The surface covered by this nanobody lay mainly on β-strands of hydroxymyristoyl-ACP dehydratase from Aquimarina and extended onto adjoining loops, offering a hydrophobic patch together with polar and charged side chains. All structures and binding outcomes here were predictions, with no experimental affinity data behind them.

Target sequence: MTTLSILKELPYQKPFLFVDRIIHVNEQQITGTYTFLEDEYFYKGHQKKEPVTPGFILIECMSQIGLVSLGIYLFRNELRDEPLGVAITDTNIHFYTSVLPGEKVTVISDKEYFKFNILKCKMVMYDSKQNLIAKGTITAKLTP

Starting nanobody: EVQLVESGGGLVQAGGSLRLSCVASGITSRRPVMAWYRQPPGNERDWVATISDDGTLYADSVKGRFTVSRDNAKNTLYLQMNSLEPEDTATYYCWDIILEIWGQGTLVTVSS

Co-folded model of the target and the binder:
Amino acid sequence: MTTLSILKELPYQKPFLFVDRIIHVNEQQITGTYTFLEDEYFYKGHQKKEPVTPGFILIECMSQIGLVSLGIYLFRNELRDEPLGVAITDTNIHFYTSVLPGEKVTVISDKEYFKFNILKCKMVMYDSKQNLIAKGTITAKLTP
Amino acid sequence: EVQLVESGGGLVQAGGSLRLSCVASGITSRRPVMAWYRQPPGNERDWVATISDDGTLYADSVKGRFTVSRDNAKNTLYLQMNSLEPEDTATYYCWDIILEIWGQGTLVTVSS
């Protein structure tokens, strides 16, 4: 399974797709990137003074790159009639640096647990200047 | 412009050791996430290890035999390879994950 085929199998579309590229993937790790657009829909409301990427949107970006994309790879040998089902069951994310419109983020995710279609990943997000944006864990139940 | 240059490759007998170096030059910002990859002859690049501020992760095939370290003062990433096997024969690359920059590679040949 190629990194491009993972993108095609993602169960998301604009304006709720936050994955530009999957740089590499294997059984234990995935890395991907996204550049937040200047005109993302949420910047109109968040915040009144100056736009900043909401923390929950950063969590969603981390989930799409670091968990869902890895889940698609982990199920690559199983035939599916429908897109991979994803239900996030737990998040524990700490935030360190803000992300502004136009900024590129890189997500690196490590598989901690994958049993009974439950995937837990430890992940980290960096900006293009290599500052730590966020890190922690996300757990989801996957339906192939 | 940041450039990565690997060195230290060569011919070694099975069971032997080599230490690879990856020197970064150019912009001198800290590099929190670096990786080693290898490309066996006629095959795709395989992940070997990733070093970050949170520690180091290794591929199962090299765990216990390979160790990644770094010297931030010299802007150098190291790969210590012990108990080498013929299957470790490959061109080894370092990679700055965030800048998406590859080195040119250094060839390691492990003879039986």

Numbering ran sequentially along each chain, without an antibody scheme. Initially, CDR3 residues Trp95, Ile97 and Ile98 rested against target Ile23, His24, Thr31, Ile108, Tyr126 and Gln130, while binder Glu100 paired with target Arg21 and Lys104. CDR1, CDR2 and the framework supplied the remaining contacts. Each trial modified the best design so far, called the parent sequence, and its substitutions were kept only if predicted binding improved.

In trial 1, P32F+T50V underperformed the parent sequence in predicted binding. Pro32 in CDR1 had packed against target Tyr126 and Gln130, whereas phenylalanine only grazed Gln130. In CDR2, valine lacked the hydroxyl through which Thr50 had hydrogen-bonded to target Gln29. Either change could have been responsible.

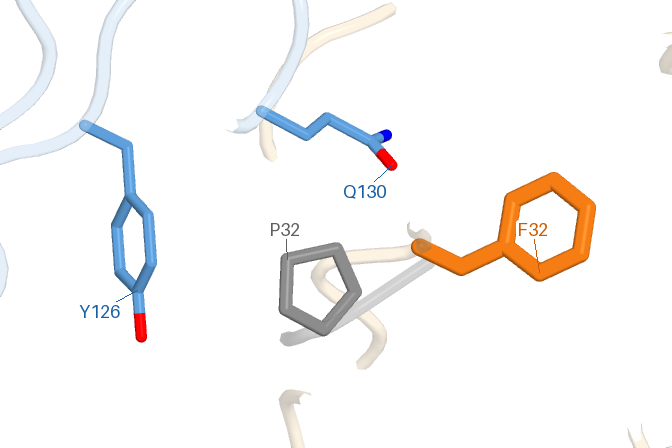
P32F beside target Tyr126 and Gln130, with the old side chain gray, the new one orange and target residues blue. These views use one predicted model apiece and draw its polar contacts as dashes; a bond that most other predictions lack is treated as absent in the text.

In trial 2, R31F+V33Y appeared to leave predicted binding about the same. Within CDR1, Phe31 skimmed target Gln130 as arginine had, while Tyr33 added target Ile108 and Val124 to valine's contact with Tyr126. Framework Tyr37 stopped packing against target His24, possibly offsetting the extra coverage.

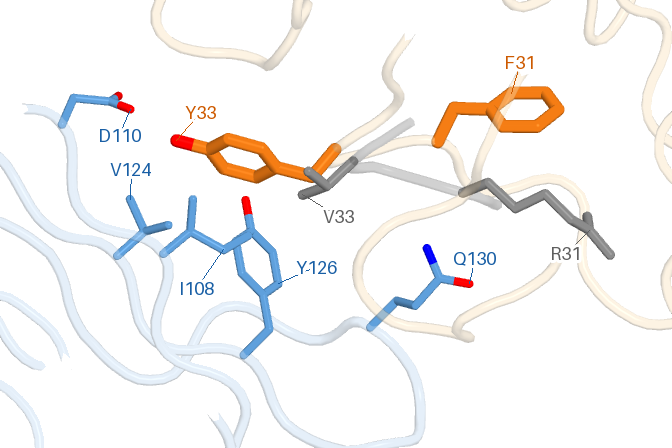
R31F+V33Y with target Ile108, Asp110, Val124, Tyr126 and Gln130.

Between the parent sequence and P32D+T50S in trial 3, the better predicted binder was the parent, by far. No reliable binding pose emerged. Aspartate may have been poorly suited to proline's place against target Tyr126, although the loss of Thr50's methyl group from CDR2 was not tested separately.

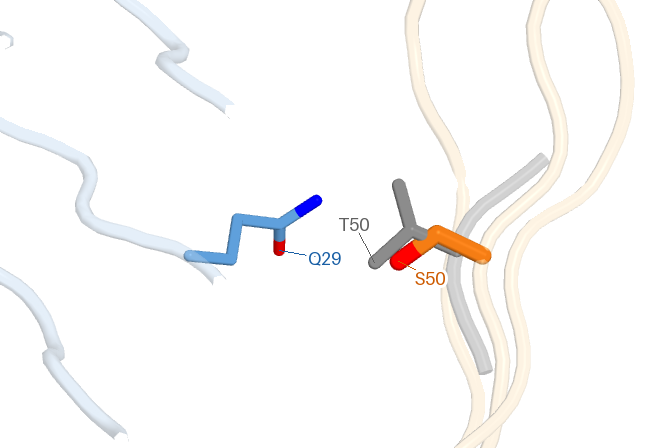
T50S, overlaid on the parent pose, with target Gln29.

In trial 4, Y58H+I98H left the nanobody binding much less tightly in the prediction, with no dependable pose. Tyr58 in CDR2 had made no persistent contact, so the likelier cause was polar histidine replacing the isoleucine that lay against target Tyr126 and Gln130.

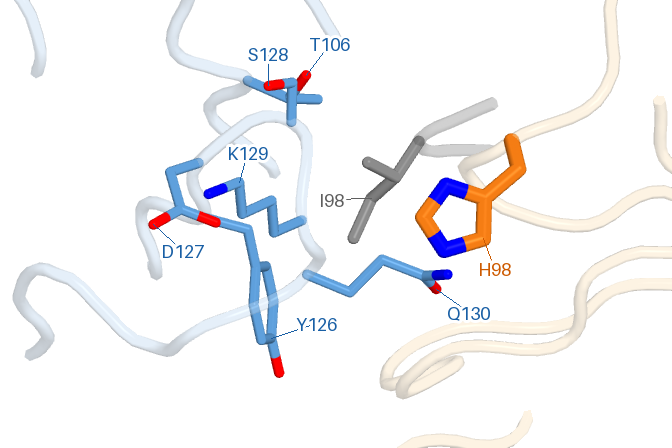
I98H, overlaid on the parent pose, with target residues including Thr106, Tyr126 and Gln130.

After Y58E+I97F in trial 5, the modelled interface was plausibly less stable. Binder position 58 still lacked steady contacts, and Phe97 retained isoleucine's partners, target Thr31 and Ile108. The backbone hydrogen bond from binder Arg30 to target Gln130 disappeared, but binder Ile98 reached target Thr106, so the contacts offered no clear explanation.

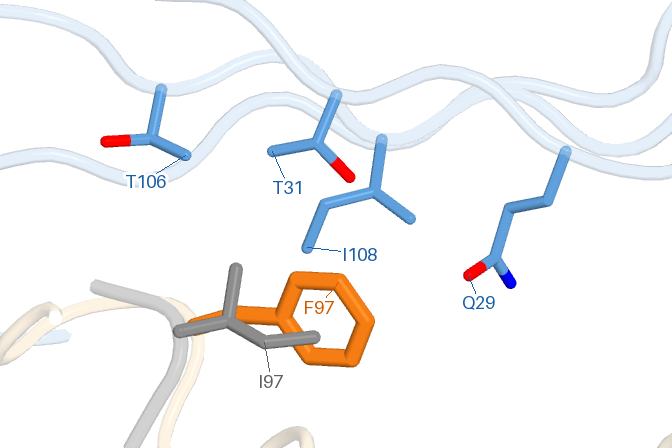
I97F with target Gln29, Thr31, Thr106 and Ile108.

Introduced into the parent sequence in trial 6, V33Y+L57T produced essentially no net change in computed binding. Tyr33 again spread across target Ile108, Val124 and Tyr126. In CDR2, the shorter Thr57 only brushed target Gln29 and Asp110, where leucine had packed against Asp110, and framework Trp47 lost its packing with target Gln28. These changes may have cancelled.

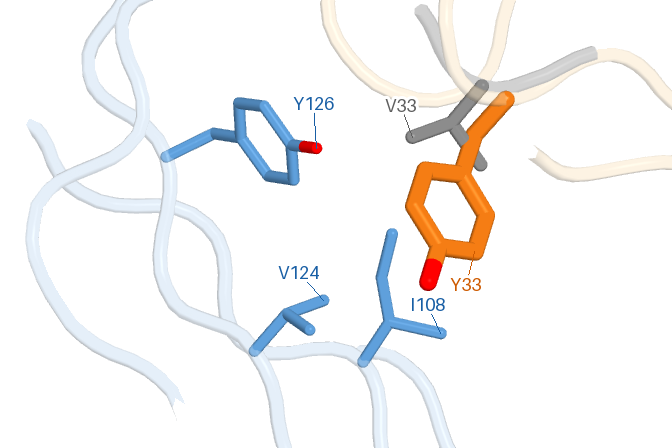
V33Y with target Ile108, Val124 and Tyr126.

In trial 7, L99R roughly matched the parent sequence in predicted binding. Leu99 in CDR3 had scarcely reached target Ser128 and Gln130, and arginine found no lasting partner, consistent with an exposed position able to accept a charge. Backbone bonding to target Gln130 shifted from binder Arg30 to Arg31 and Val33.

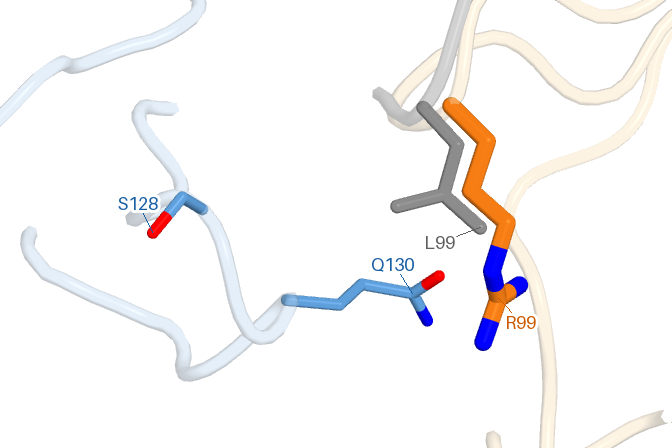
L99R with target Ser128 and Gln130.

In trial 8, I97L appeared to impair predicted binding severely, and the nanobody could not be placed with confidence. Leucine differs from isoleucine only in where it branches, which suggested that target Thr31 and Ile108 required a particular shape from CDR3 as well as hydrophobicity.

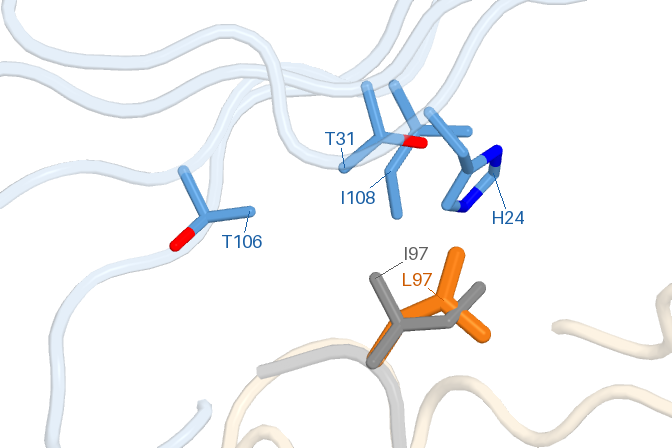
I97L with target His24, Thr31, Thr106 and Ile108.

Of the parent sequence and the R31D+D96G variant in trial 9, the parent was predicted to bind far better. Arg31 in CDR1 and Asp96 in CDR3 had made only marginal contact with target Gln130, and the variant's pose was uncertain. Contacts did not explain the loss, though charge reversal or a more flexible CDR3 might have contributed.

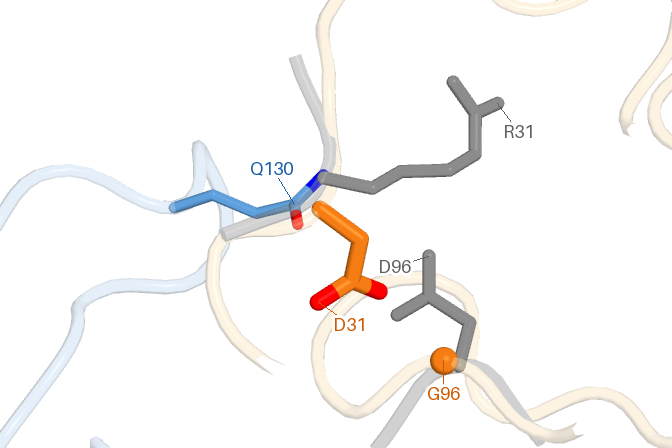
R31D+D96G, overlaid on the parent pose, with target Gln130.

In trial 10, I98Y was expected to leave the nanobody far less tightly bound, and gave no trustworthy pose. The aromatic ring was perhaps too bulky for isoleucine's place against target Tyr126 and Gln130, an interpretation compatible with the earlier histidine variant.

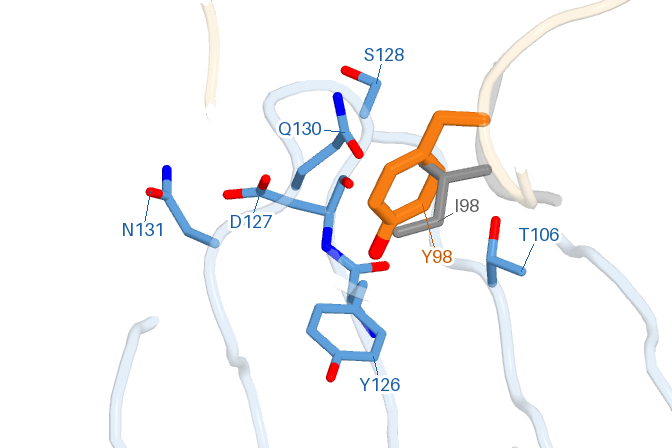
I98Y, overlaid on the parent pose, with target residues including Thr106, Tyr126 and Gln130.

With S29G in trial 11, the modelled interface was plausibly as stable as before. Ser29 in CDR1 had made only glancing contact with target Gln130, so removing its side chain probably sacrificed little. Packing between framework Trp47 and target Gln28 also lapsed without evident cost.

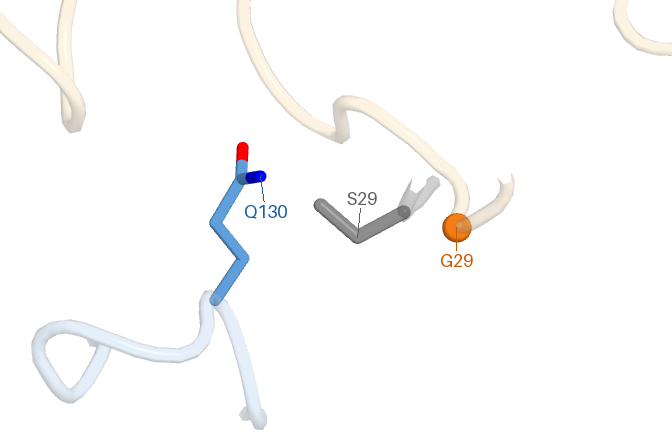
S29G with target Gln130.

In trial 12, introducing R31N produced no appreciable change in predicted binding. Asparagine, like arginine, lay at the fringe of target Gln130, suggesting that a positive charge was unnecessary here. The backbone bond from binder Arg30 to that glutamine was lost and appeared dispensable.

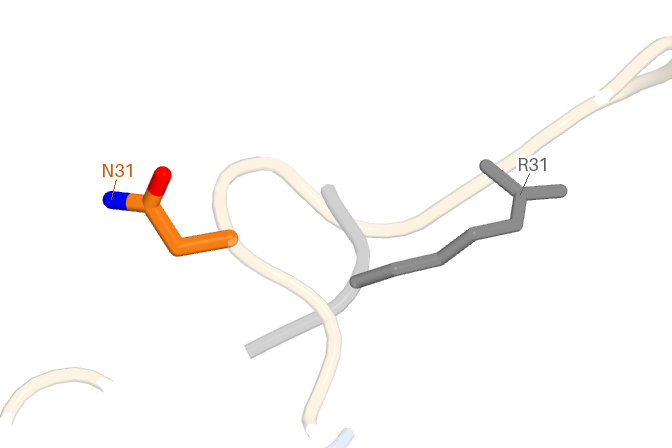
R31N, with the parent overlaid on the new pose and no target residue near enough to draw.

In trial 13, L57F+I97L underperformed the parent sequence in computed binding. Binder Phe57 still packed against target Asp110, and Leu97 against target Thr31 and Ile108. The penalty was milder than for I97L alone, so phenylalanine may have partly compensated, although the contacts did not reveal how.

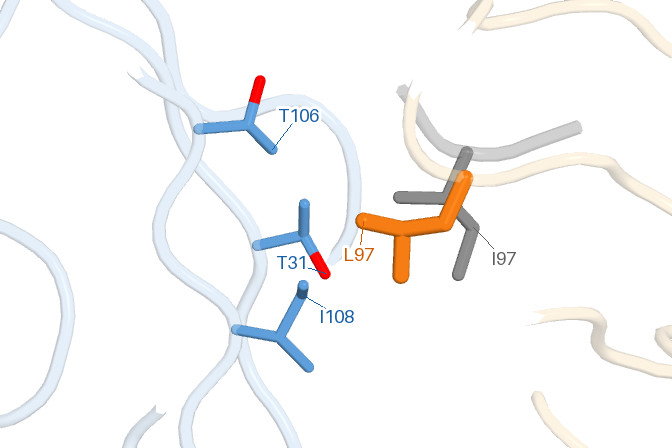
I97L with target Thr31, Thr106 and Ile108.

In trial 14, L57D+I98V appeared to weaken predicted binding greatly, leaving the pose unresolved. Binder Asp57 would have brought a like charge near target Asp110, while Val98 would have offered less surface to target Tyr126. Their effects could not be separated.

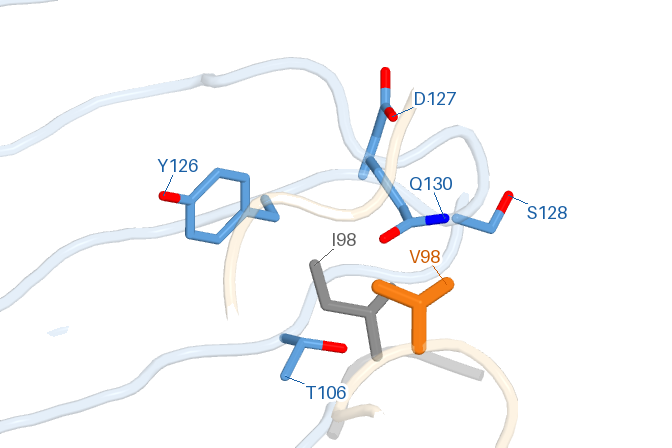
I98V, overlaid on the parent pose, with target residues including Thr106, Tyr126 and Gln130.

Between the parent sequence and P32N+L57T in trial 15, the better predicted binder was the variant, which became the new parent. Asn32 exchanged proline's packing for a backbone hydrogen bond to target Gln130, while Arg30 lost its own, and Thr57 kept contact with target Asp110. Binder Asp53 and Asp60 gained backbone bonds to target Tyr126 and Gln28, respectively, and Ile98 reached target Thr106. Removing proline's constraint may have let the loops settle, but neither substitution was tested alone.

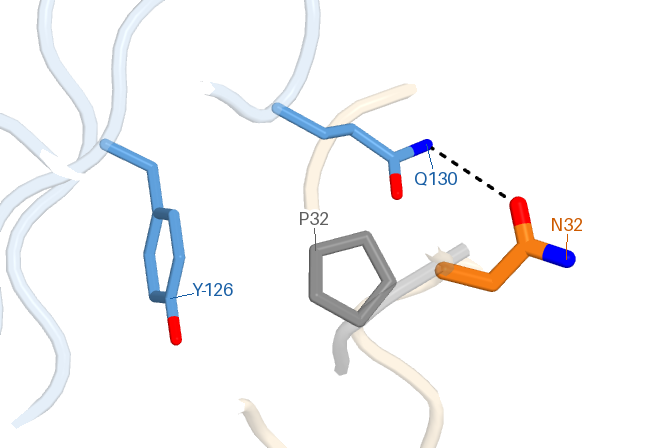
P32N with target Tyr126 and Gln130.

In trial 16, R30I left the nanobody binding more tightly in the prediction and was carried forward. Arg30 in CDR1 had by then only grazed target Gln130, and isoleucine made no steady contact. Framework Asp46 and Asp60 gained hydrogen bonds to target Asn26 and Gln28, respectively, while bonds from binder Asn32, Tyr37 and Asp53 were lost. The benefit was presumably indirect.

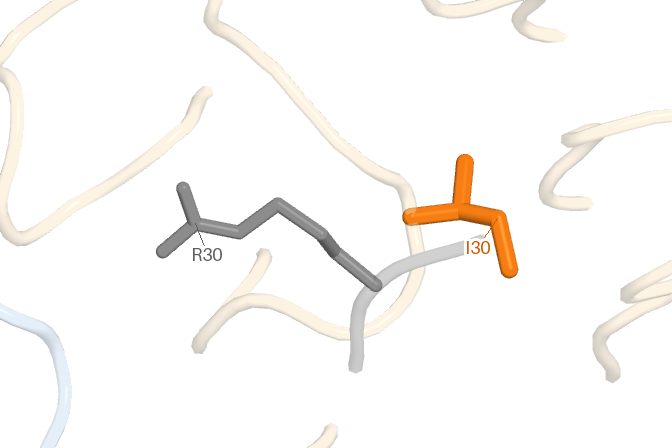
R30I, with the parent overlaid on the new pose and no target residue near enough to draw.

After R31I+D54S in trial 17, the modelled interface was plausibly more stable, and both substitutions entered the parent sequence. Binder position 31 had no regular partner before or after. In CDR2, the salt bridge from Asp54 to target Lys135 gave way to a Ser54 backbone bond with target Lys122 and packing against Lys122 and Val124. Binder Ser52 also met target Tyr126, and framework Tyr37 regained its bond to target His24, although CDR1 lost contacts with target Gln130. The small serine may have seated CDR2 more closely, but Ile31 could also have contributed.

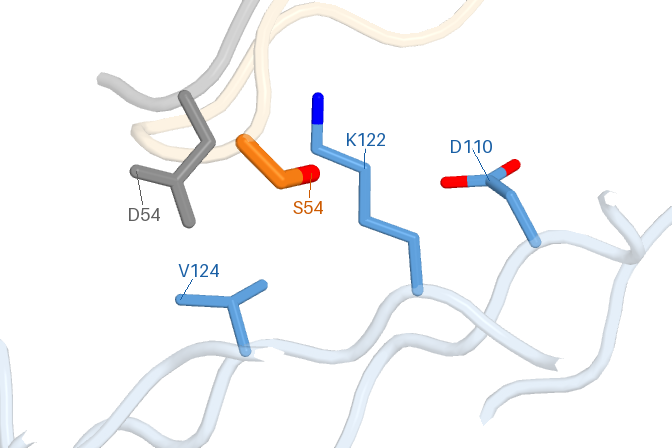
D54S, with the parent overlaid on the new pose, beside target Asp110, Lys122 and Val124.

Introduced into the parent sequence in trial 18, I31T+V33L produced a large loss in predicted binding. In CDR1, Thr31 gained packing against target Gln130, and Leu33 reached target Ile108 as well as Tyr126. However, binder Tyr37 and Ser52 lost their packing with target His24 and Tyr126, and binder Tyr58 lost a backbone bond to target Gln28. Because the larger tyrosine had been tolerated at position 33 in an earlier parent, bulk alone was an unconvincing explanation.

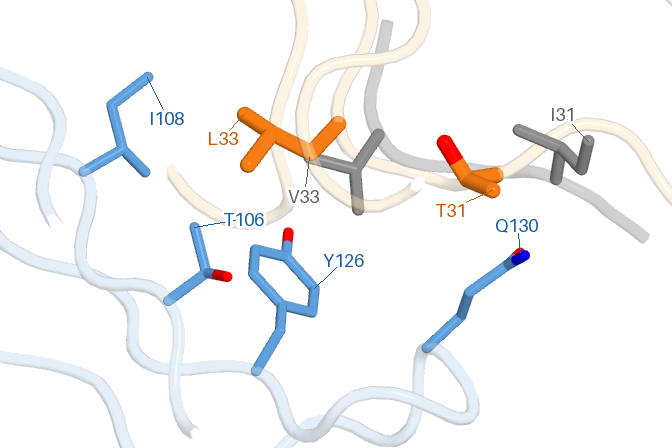
I31T+V33L with target Thr106, Ile108, Tyr126 and Gln130.

The best design overall came from trial 17 and carried R30I+R31I+P32N+D54S+L57T. Its interface was modelled with confidence, and its predicted binding far exceeded that of the starting nanobody.

Final nanobody: EVQLVESGGGLVQAGGSLRLSCVASGITSIINVMAWYRQPPGNERDWVATISDSGTTYADSVKGRFTVSRDNAKNTLYLQMNSLEPEDTATYYCWDIILEIWGQGTLVTVSS

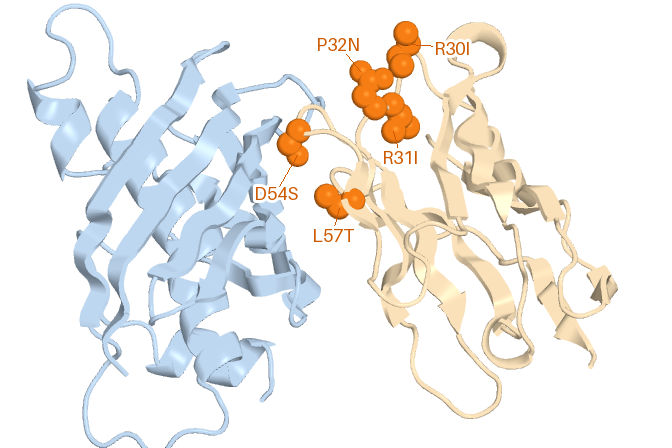
The final complex, with the target pale blue, the binder pale orange and side chains differing from the start shown as orange spheres.

Overall, the predictions favored an intact hydrophobic CDR3, with Trp95 against target Ile23, Ile97 against target Ile108, and Ile98 against target Thr106, Tyr126 and the adjoining loop. The best design also retained acidic Glu100 opposite target Arg21 and Lys104, Val33 against target Tyr126, the Thr50 hydroxyl at target Gln29, and aromatic Tyr37 and Trp47 around target His24, although none of these, nor Trp95, was tested individually. Small polar residues suited CDR2, with Ser54 beside target Lys122 and Val124 and Thr57 hydrogen-bonded to target Asp110. In CDR1, the favored design had isoleucines at 30 and 31 and asparagine at 32, none in steady contact with the target. The predictions most clearly disfavored leucine at binder position 97 and tyrosine at 98. On the weaker evidence of paired substitutions, they also argued against other replacements of those isoleucines, aspartate at 31, 32 or 57, glycine at 96, changes to Thr50, and I31T+V33L.